The target was the beta subunit of an aromatic-ring-hydroxylating dioxygenase from Gammaproteobacteria. Its binding site combined a largely nonpolar stretch of strands and loops with a helical patch bearing aromatic and charged side chains. Nothing was measured in a laboratory: every structure was predicted, and every effect was judged from the computed interface.

Target sequence: MTVITDPGLLARVDALQQAYAHALDRRDMQGWLACFASTGRYELTSAENVRMGLPVGMMLDDCHERLRDRVKYVNEVWNHAVEHYLARHLLSRDLCAWADDGSLAASTNFSVFYTNAEGKSALLAVGHYEDIIVDEGGALRFASKRAVMDTAVPPRYIIYPL

Starting minibinder, 85 residues: GSYKSFKSLQSGAFKAFSEVIEKLKKTADPKISEEAKKFFDEMYEKFSNTDQSKLSKEELKKYAEDYNKDYYKMIDLLEKMVKSR

In silico complex, binder last:
């Protein structure tokens, strides 16, 4: 792994992460999907599961078809039936490095707050992303995003990807 | 730890599925609603009584794979309910 220090490349990584967070904070699930490569996958799990090597998680969208299912799930099921919350992502890049296969490995800290229908804001999750980013057609996209929550027990069930 | 974490997340999902089914069946096609409810009840019975702490790593992987397959099938049925309204 070779650490990336090039400001231009780091700015492109930051732009991708901001597009991701911007989409989710606005419930733009098509914008969320657009951040992923054609081979993209998404996982939501906990630090304990990762540390113990356990193959379990809250969301396991292991191919692009499953990512499209996630979009459909949020837009067509939850939006009709369950009390929404507004998410707010605060992201901080930790480390970016070239992997041996030429892909970009990125670690990004997140704090996601939520505001319920009664106007009360609270912390939903704190953790980090473990991301693999590829250049697809001149644009950086997630080949893999793993959202790792520090807590094993979030304060409510999570409707939207983190 | 991690077994408790997955079980807690499962319990939240089951509660959410049940609430969604009950809300949607007020206006959804009765046949589709009954199909979704039956599938949910079967899914709940299949997964909710397993002591995950007693599973080997390989067994837990298989359990999780089976659960995720049913999770996405449940979503498909809920979408059918929404579209039948």
């Amino acid at each position: 792994m070779t650490v990336i220090t090039d400001p231009g490349l780091l700015a492109r990584v930051d732009a991708l992460q901001q597009a991701y967070a911007h989409a989710l904070d606005r419930r733009d699930m098509q914008g969320w999907l657009a951040c992923f490569a054609s081979t993209g996958r998404y996982e939501l799990t906990s630090a304990e599961n990762v540390r113990m090597g356990l193959p379990v998680g809250m969301m396991l969208d292991d191919c692009h078809e499953r990512l499209r299912d996630r979009v459909k799930y949020v837009n067509e099921v939850w939006n009709h039936a369950v009390e929404h919350y507004l998410a707010r992502h605060l992201l901080s890049r930790d480390l970016c490095a070239w992997a041996d296969d030429g892909s970009l490995a990125a670690s990004t800290n997140f704090s996601v707050f939520y505001t319920n229908a009664e106007g009360k804001s609270a912390l939903l999750a704190v953790g980090h992303y473990e991301d693999i980013i590829v250049d697809e057609g001149g644009a950086l996209r997630f080949a893999s995003k793993r959202a790792v929550m520090d807590t094993a027990v979030p304060p409510r069930y999570i409707i939207y990807p983190l | 730890g991690s077994y408790k974490s997955f079980k807690s997340l499962q319990s939240g999902a089951f509660k959410a599925f049940s609430e969604v089914i009950e809300k949607l069946k007020k206006t959804a096609d009765p046949k589709i609603s009954e199909e979704a409810k039956k599938f949910f009840d079967e899914m709940y019975e299949k997964f909710s009584n397993t002591d995950q702490s007693k599973l080997s790593k390989e067994e837990l992987k298989k359990y999780a794979e089976d659960y995720n397959k049913d999770y996405y099938k449940m979503i498909d049925l809920l979408e059918k309910m929404v579209k039948s309204r």

The binder engaged the site through its first and third helices. In the first, Phe6 and Leu9 met target Val56 and Met58, while Ala16, Phe17 and Val20 gathered around target Trp78. The third ran past target Arg70, Lys72, Tyr73 and Val77. Each variant was built from the best design so far, here called the template, and compared with it.

Taken alone, the p.Ser8Leu variant was predicted to bind about as tightly as the template. In the first helix, Ser8 had only grazed target Val153, whereas leucine rested against it. This nonpolar contact brought no evident benefit, and serine was retained.

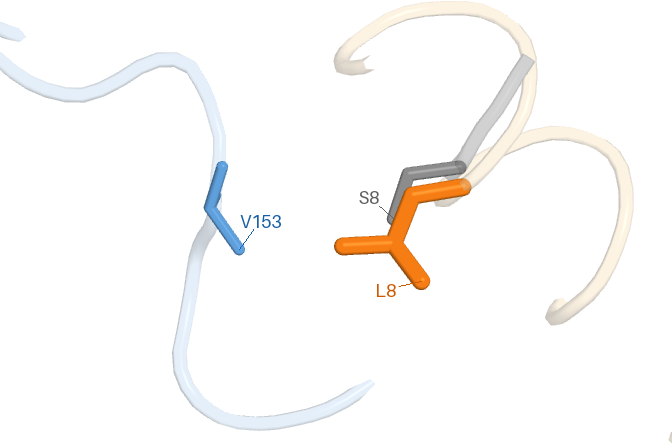
The p.Ser8Leu swap beside target Val153, with the old side chain in gray, the new one in orange and the target in blue. These views use one predicted model apiece and draw its polar contacts as dashes; the discussion ignores those that don't recur across predictions.

The p.Val20Ala variant was assessed against the template, and its predicted binding was judged better. Valine in the first helix had pressed on target Trp78 and Ala81, which alanine scarcely reached. Elsewhere, binder Ser5 gained hydrogen bonds to target Ser46 and Asn49, so the smaller side chain may have let the helix settle differently. The swap was carried forward.

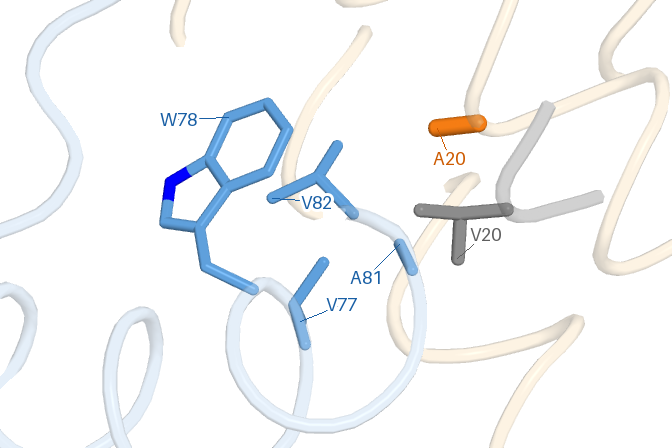
The p.Val20Ala swap near target Val77, Trp78, Ala81 and Val82.

The binder was altered by p.Ala20Gln/p.Lys23Val, and its modelled grip was thereby loosened. In the template, Ala20 lay close to target Trp78, while Lys23, a turn further along, hydrogen-bonded to the backbone of target His80. Valine's side chain cannot make that bond, and glutamine may have fitted poorly, but the variant could not be placed reliably enough to check either idea. It was discarded.

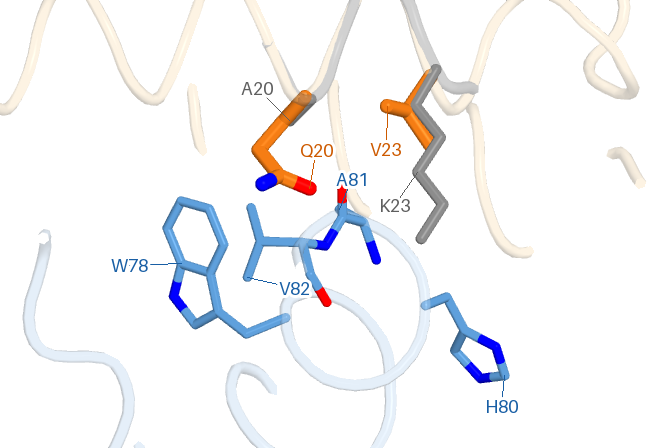
The p.Ala20Gln/p.Lys23Val variant laid onto the template's pose, near target Trp78, His80, Ala81 and Val82.

Compared with the template, p.Ser5Asn/p.Lys23Trp/p.Arg85Thr produced roughly equivalent predicted binding. Asn5 lost the serine's hydrogen bonds to target Ser46 and Asn49. Trp23 and the terminal Thr85 gave up bonds to target His80, although Trp23 still lay against Ala81. New contacts elsewhere, including binder Gln10 with target Val56, may have compensated. The template was unchanged.

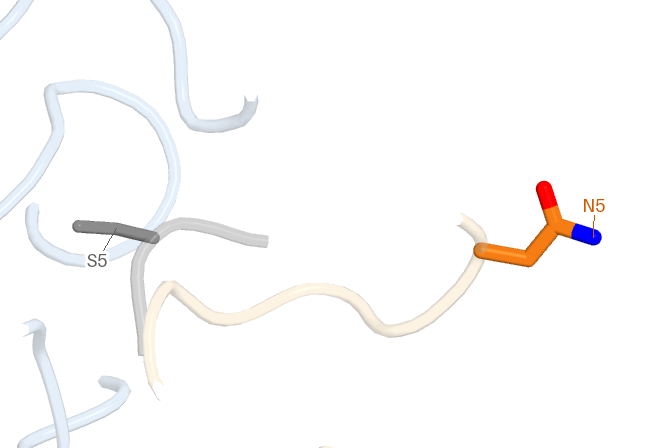
The p.Ser5Asn swap, with the old binder laid onto the new pose and no target residue near enough to draw.

The p.Phe6Arg/p.Ile75Glu variant was set against the template, and its computed binding was found to be superior. In the first helix, Arg6 gave up the phenylalanine's contact with target Val56 and only brushed Glu48. In the third, Ile75 had rested on target Tyr73 and Trp78; glutamate stayed against Tyr73, formed a salt bridge with Arg70 and hydrogen-bonded to Trp78. A carboxylate plausibly suited a site offering both a positive charge and an indole NH, although neither swap was tested alone. Both were kept.

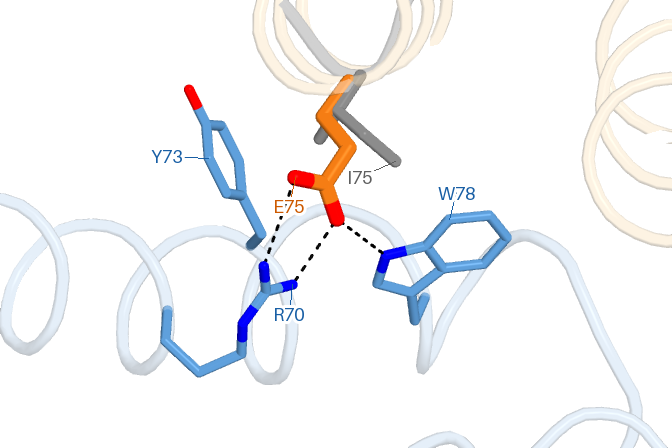
The p.Ile75Glu swap among target Arg70, Tyr73 and Trp78.

The p.Gln10Arg/p.Lys83Pro variant was expected to bind far less tightly than the template. Gln10 in the first helix had lain on target Val56, and Lys83, late in the third, had just reached target Glu76. No dependable arrangement emerged for the variant, so contacts could not explain the decline. Proline, which lacks a backbone NH, may have disturbed the helix end. Neither swap was kept.

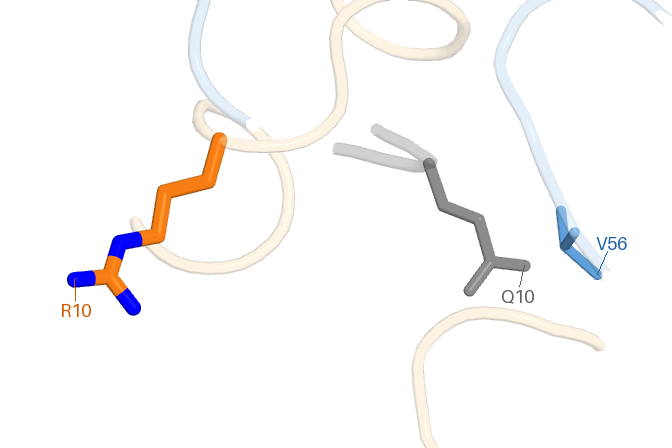
The p.Gln10Arg swap near target Val56, with the variant laid onto the template's pose.

When p.Gln10Phe was assessed against the template, its predicted binding was judged worse. Phenylalanine met target Val56 as glutamine had, but binder Leu60 and Tyr63 lost their contacts with target Pro55 and Val56, respectively. The rigid ring may have edged the third helix away from this loop. Glutamine stayed.

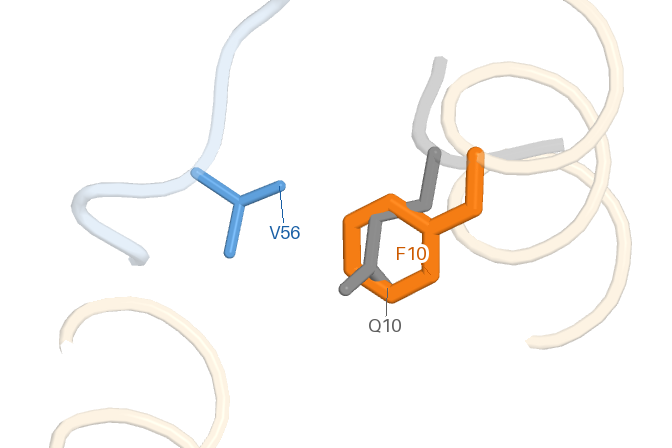
The p.Gln10Phe swap beside target Val56.

The binder was next altered by p.Glu79Leu, which tightened its modelled grip. Glu79 in the third helix had formed a salt bridge with target Lys72 but also sat near the like-charged Glu76. Leucine lay against target Lys72, Glu76 and Val77. Relief of repulsion, together with nonpolar contact along these side chains, probably outweighed the lost bridge. This variant became the template.

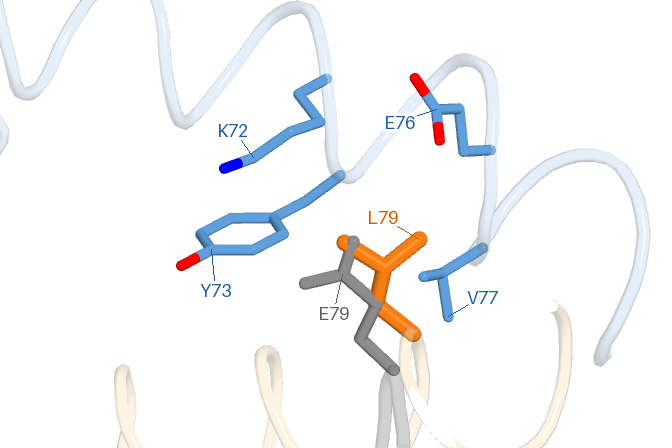
The p.Glu79Leu swap among target Lys72, Tyr73, Glu76 and Val77.

Relative to that template, p.Glu75Tyr produced looser predicted binding. Tyrosine hydrogen-bonded to target Arg70 and Trp78 and touched Tyr73, but could not reproduce the salt bridge. Binder Tyr3 and Lys4 also lost backbone hydrogen bonds to target Glu48. Either the missing charge or the added bulk could have been responsible, and glutamate was retained.

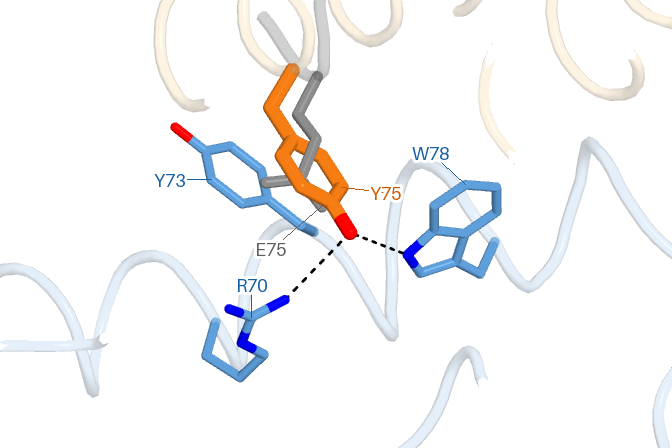
The p.Glu75Tyr swap among target Arg70, Tyr73 and Trp78.

The p.Glu19Gln variant was set against the template, and its computed binding proved inferior. Both side chains at this first-helix position lay against target Tyr157 and hydrogen-bonded to it, so the local contacts did not explain the result. Farther away, the binder's amino-terminal end lost contacts with target Glu48 and Val153. The swap was dropped.

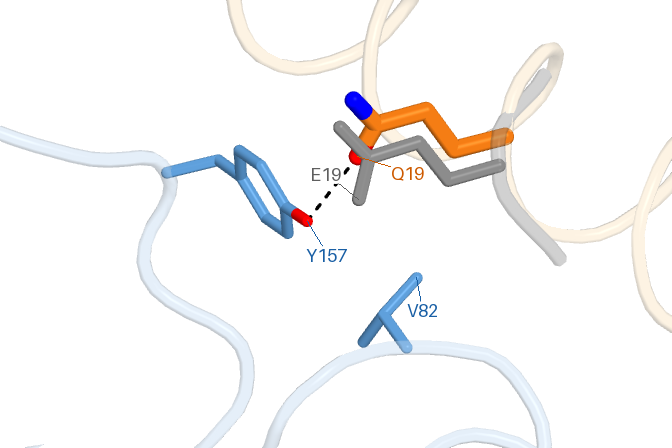
The p.Glu19Gln swap near target Val82 and Tyr157.

Taken as a whole, the p.Leu9Phe/p.Ala13Ile/p.Ala20Val variant was predicted to bind more tightly than the template. All three swaps lay in the first helix. Leu9 had touched target Met58 and Met149, whereas phenylalanine met Leu44, Met58 and Met59, a nonpolar surface well suited to an aromatic ring. Ile13 just reached target Tyr157, Ile158 and Ile159, where alanine had made no steady contact. The restored Val20 sat against target Trp78 and His80, suggesting that alanine's earlier advantage depended on context or was outweighed here. All three were carried forward, with none individually creditable.

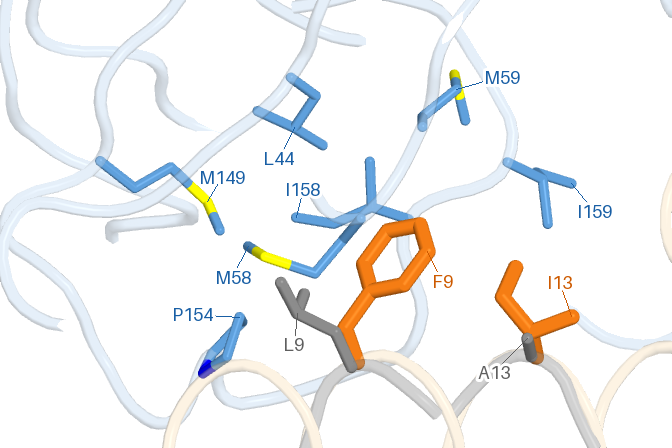
The p.Leu9Phe and p.Ala13Ile swaps near target Leu44, Met58, Met59, Met149, Ile158 and Ile159.

The p.Arg6Tyr/p.Glu75Leu variant was assessed against the new template, and its predicted binding was judged about equivalent. Tyr6 exchanged the arginine's contact with target Met58 for Val56 and Gly57. Leu75 lost the salt bridge and hydrogen bond but rested on target Tyr73 and Trp78. A charge at position 75 thus appeared dispensable, at least alongside Tyr6. The template stood.

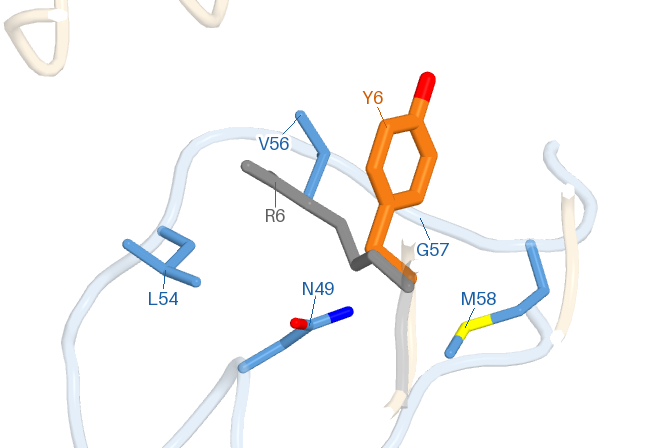
The p.Arg6Tyr swap near target Asn49, Leu54, Val56, Gly57 and Met58.

The binder was altered by p.Phe9Tyr/p.Lys15Glu/p.Leu78Phe, and its modelled grip was greatly loosened. The binder shifted, with Tyr9 leaving target Leu44 and Met59 for Ala152 and Pro154 while staying on Met58. Lys15 in the first helix had formed a salt bridge with target Glu83, but glutamate found no steady partner. Phe78 in the third helix met target Val77 as leucine had. Charge repulsion or a hydroxyl in a nonpolar patch could have contributed, and the variant was rejected.

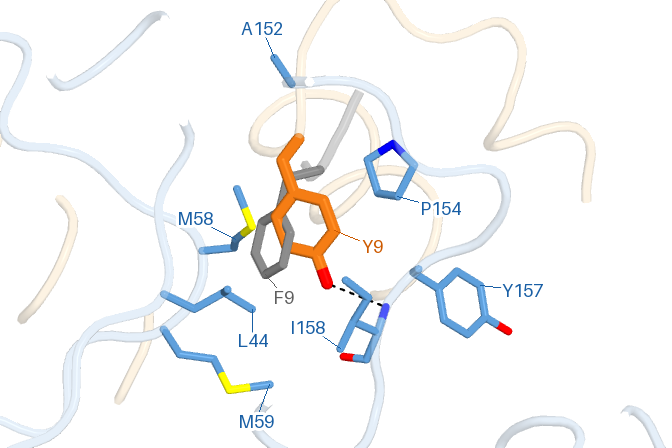
The p.Phe9Tyr swap near target Leu44, Met58, Met59, Ala152 and Pro154.

Compared with the template, p.Glu19Ser/p.Leu79Arg produced much looser predicted binding. Ser19 lost the hydrogen bond to target Tyr157 and hardly reached Val82. Arg79 gave up leucine's close fit, only skimming target Tyr73 and Val77, and the binder shifted. A positive charge near target Lys72 may have been unfavorable, though the two effects could not be separated. Neither swap was adopted.

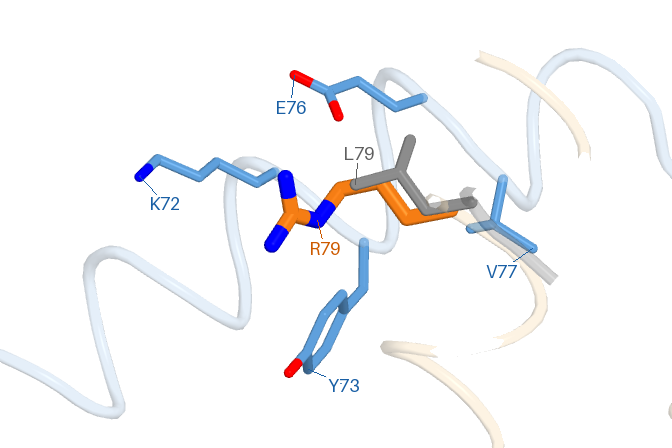
The p.Leu79Arg swap near target Lys72, Tyr73, Glu76 and Val77.

The p.Lys23Glu/p.Glu75Tyr variant was set against the template, and its computed binding was found to be inferior. Glu23 stayed on target Val82 but lost the lysine's hydrogen bond to the His80 backbone. Tyr75 touched target Tyr73, Val77 and Trp78 without bridging to Arg70. The decline was consistent with the earlier result for Tyr75 alone, and the variant was discarded.

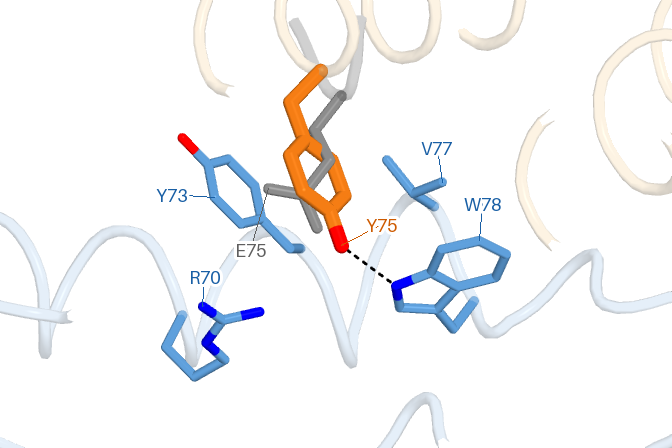
The p.Glu75Tyr swap near target Arg70, Tyr73, Val77 and Trp78.

The best design overall therefore carried p.Phe6Arg/p.Leu9Phe/p.Ala13Ile/p.Ile75Glu/p.Glu79Leu, with position 20 back at its original valine. It was predicted to bind far better than the starting design, through a confidently modelled interface.

Final sequence: GSYKSRKSFQSGIFKAFSEVIEKLKKTADPKISEEAKKFFDEMYEKFSNTDQSKLSKEELKKYAEDYNKDYYKMEDLLLKMVKSR

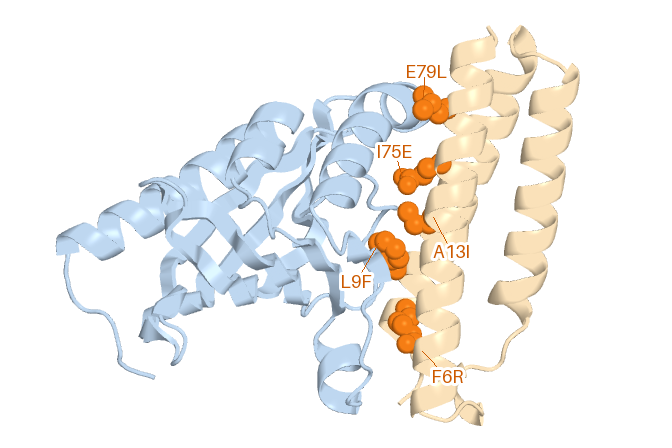
The final complex, with the target in pale blue, the binder in pale orange and side chains that differ from the start as orange spheres.

In sum, the predictions favored a first helix with a nonpolar face: Phe9 on target Leu44, Met58 and Met59, and Ala16, Phe17 and a small residue at position 20 around target Trp78. Polar side chains bordered this face, with Lys15 pairing with target Glu83, Glu19 bonding to Tyr157 and Lys23 bonding to the His80 backbone. On the third helix, they favored leucine at position 79, against target Lys72, Glu76 and Val77, and glutamate at position 75, beside target Arg70 and Trp78, although leucine was tolerated there together with Tyr6. Single swaps argued against Phe10, Gln19 and Tyr75 in the binder. Combined swaps cautioned, less specifically, against reversing the charge at positions 15 or 23, placing a more polar residue at 9, 20 or 79, and putting proline in the third helix.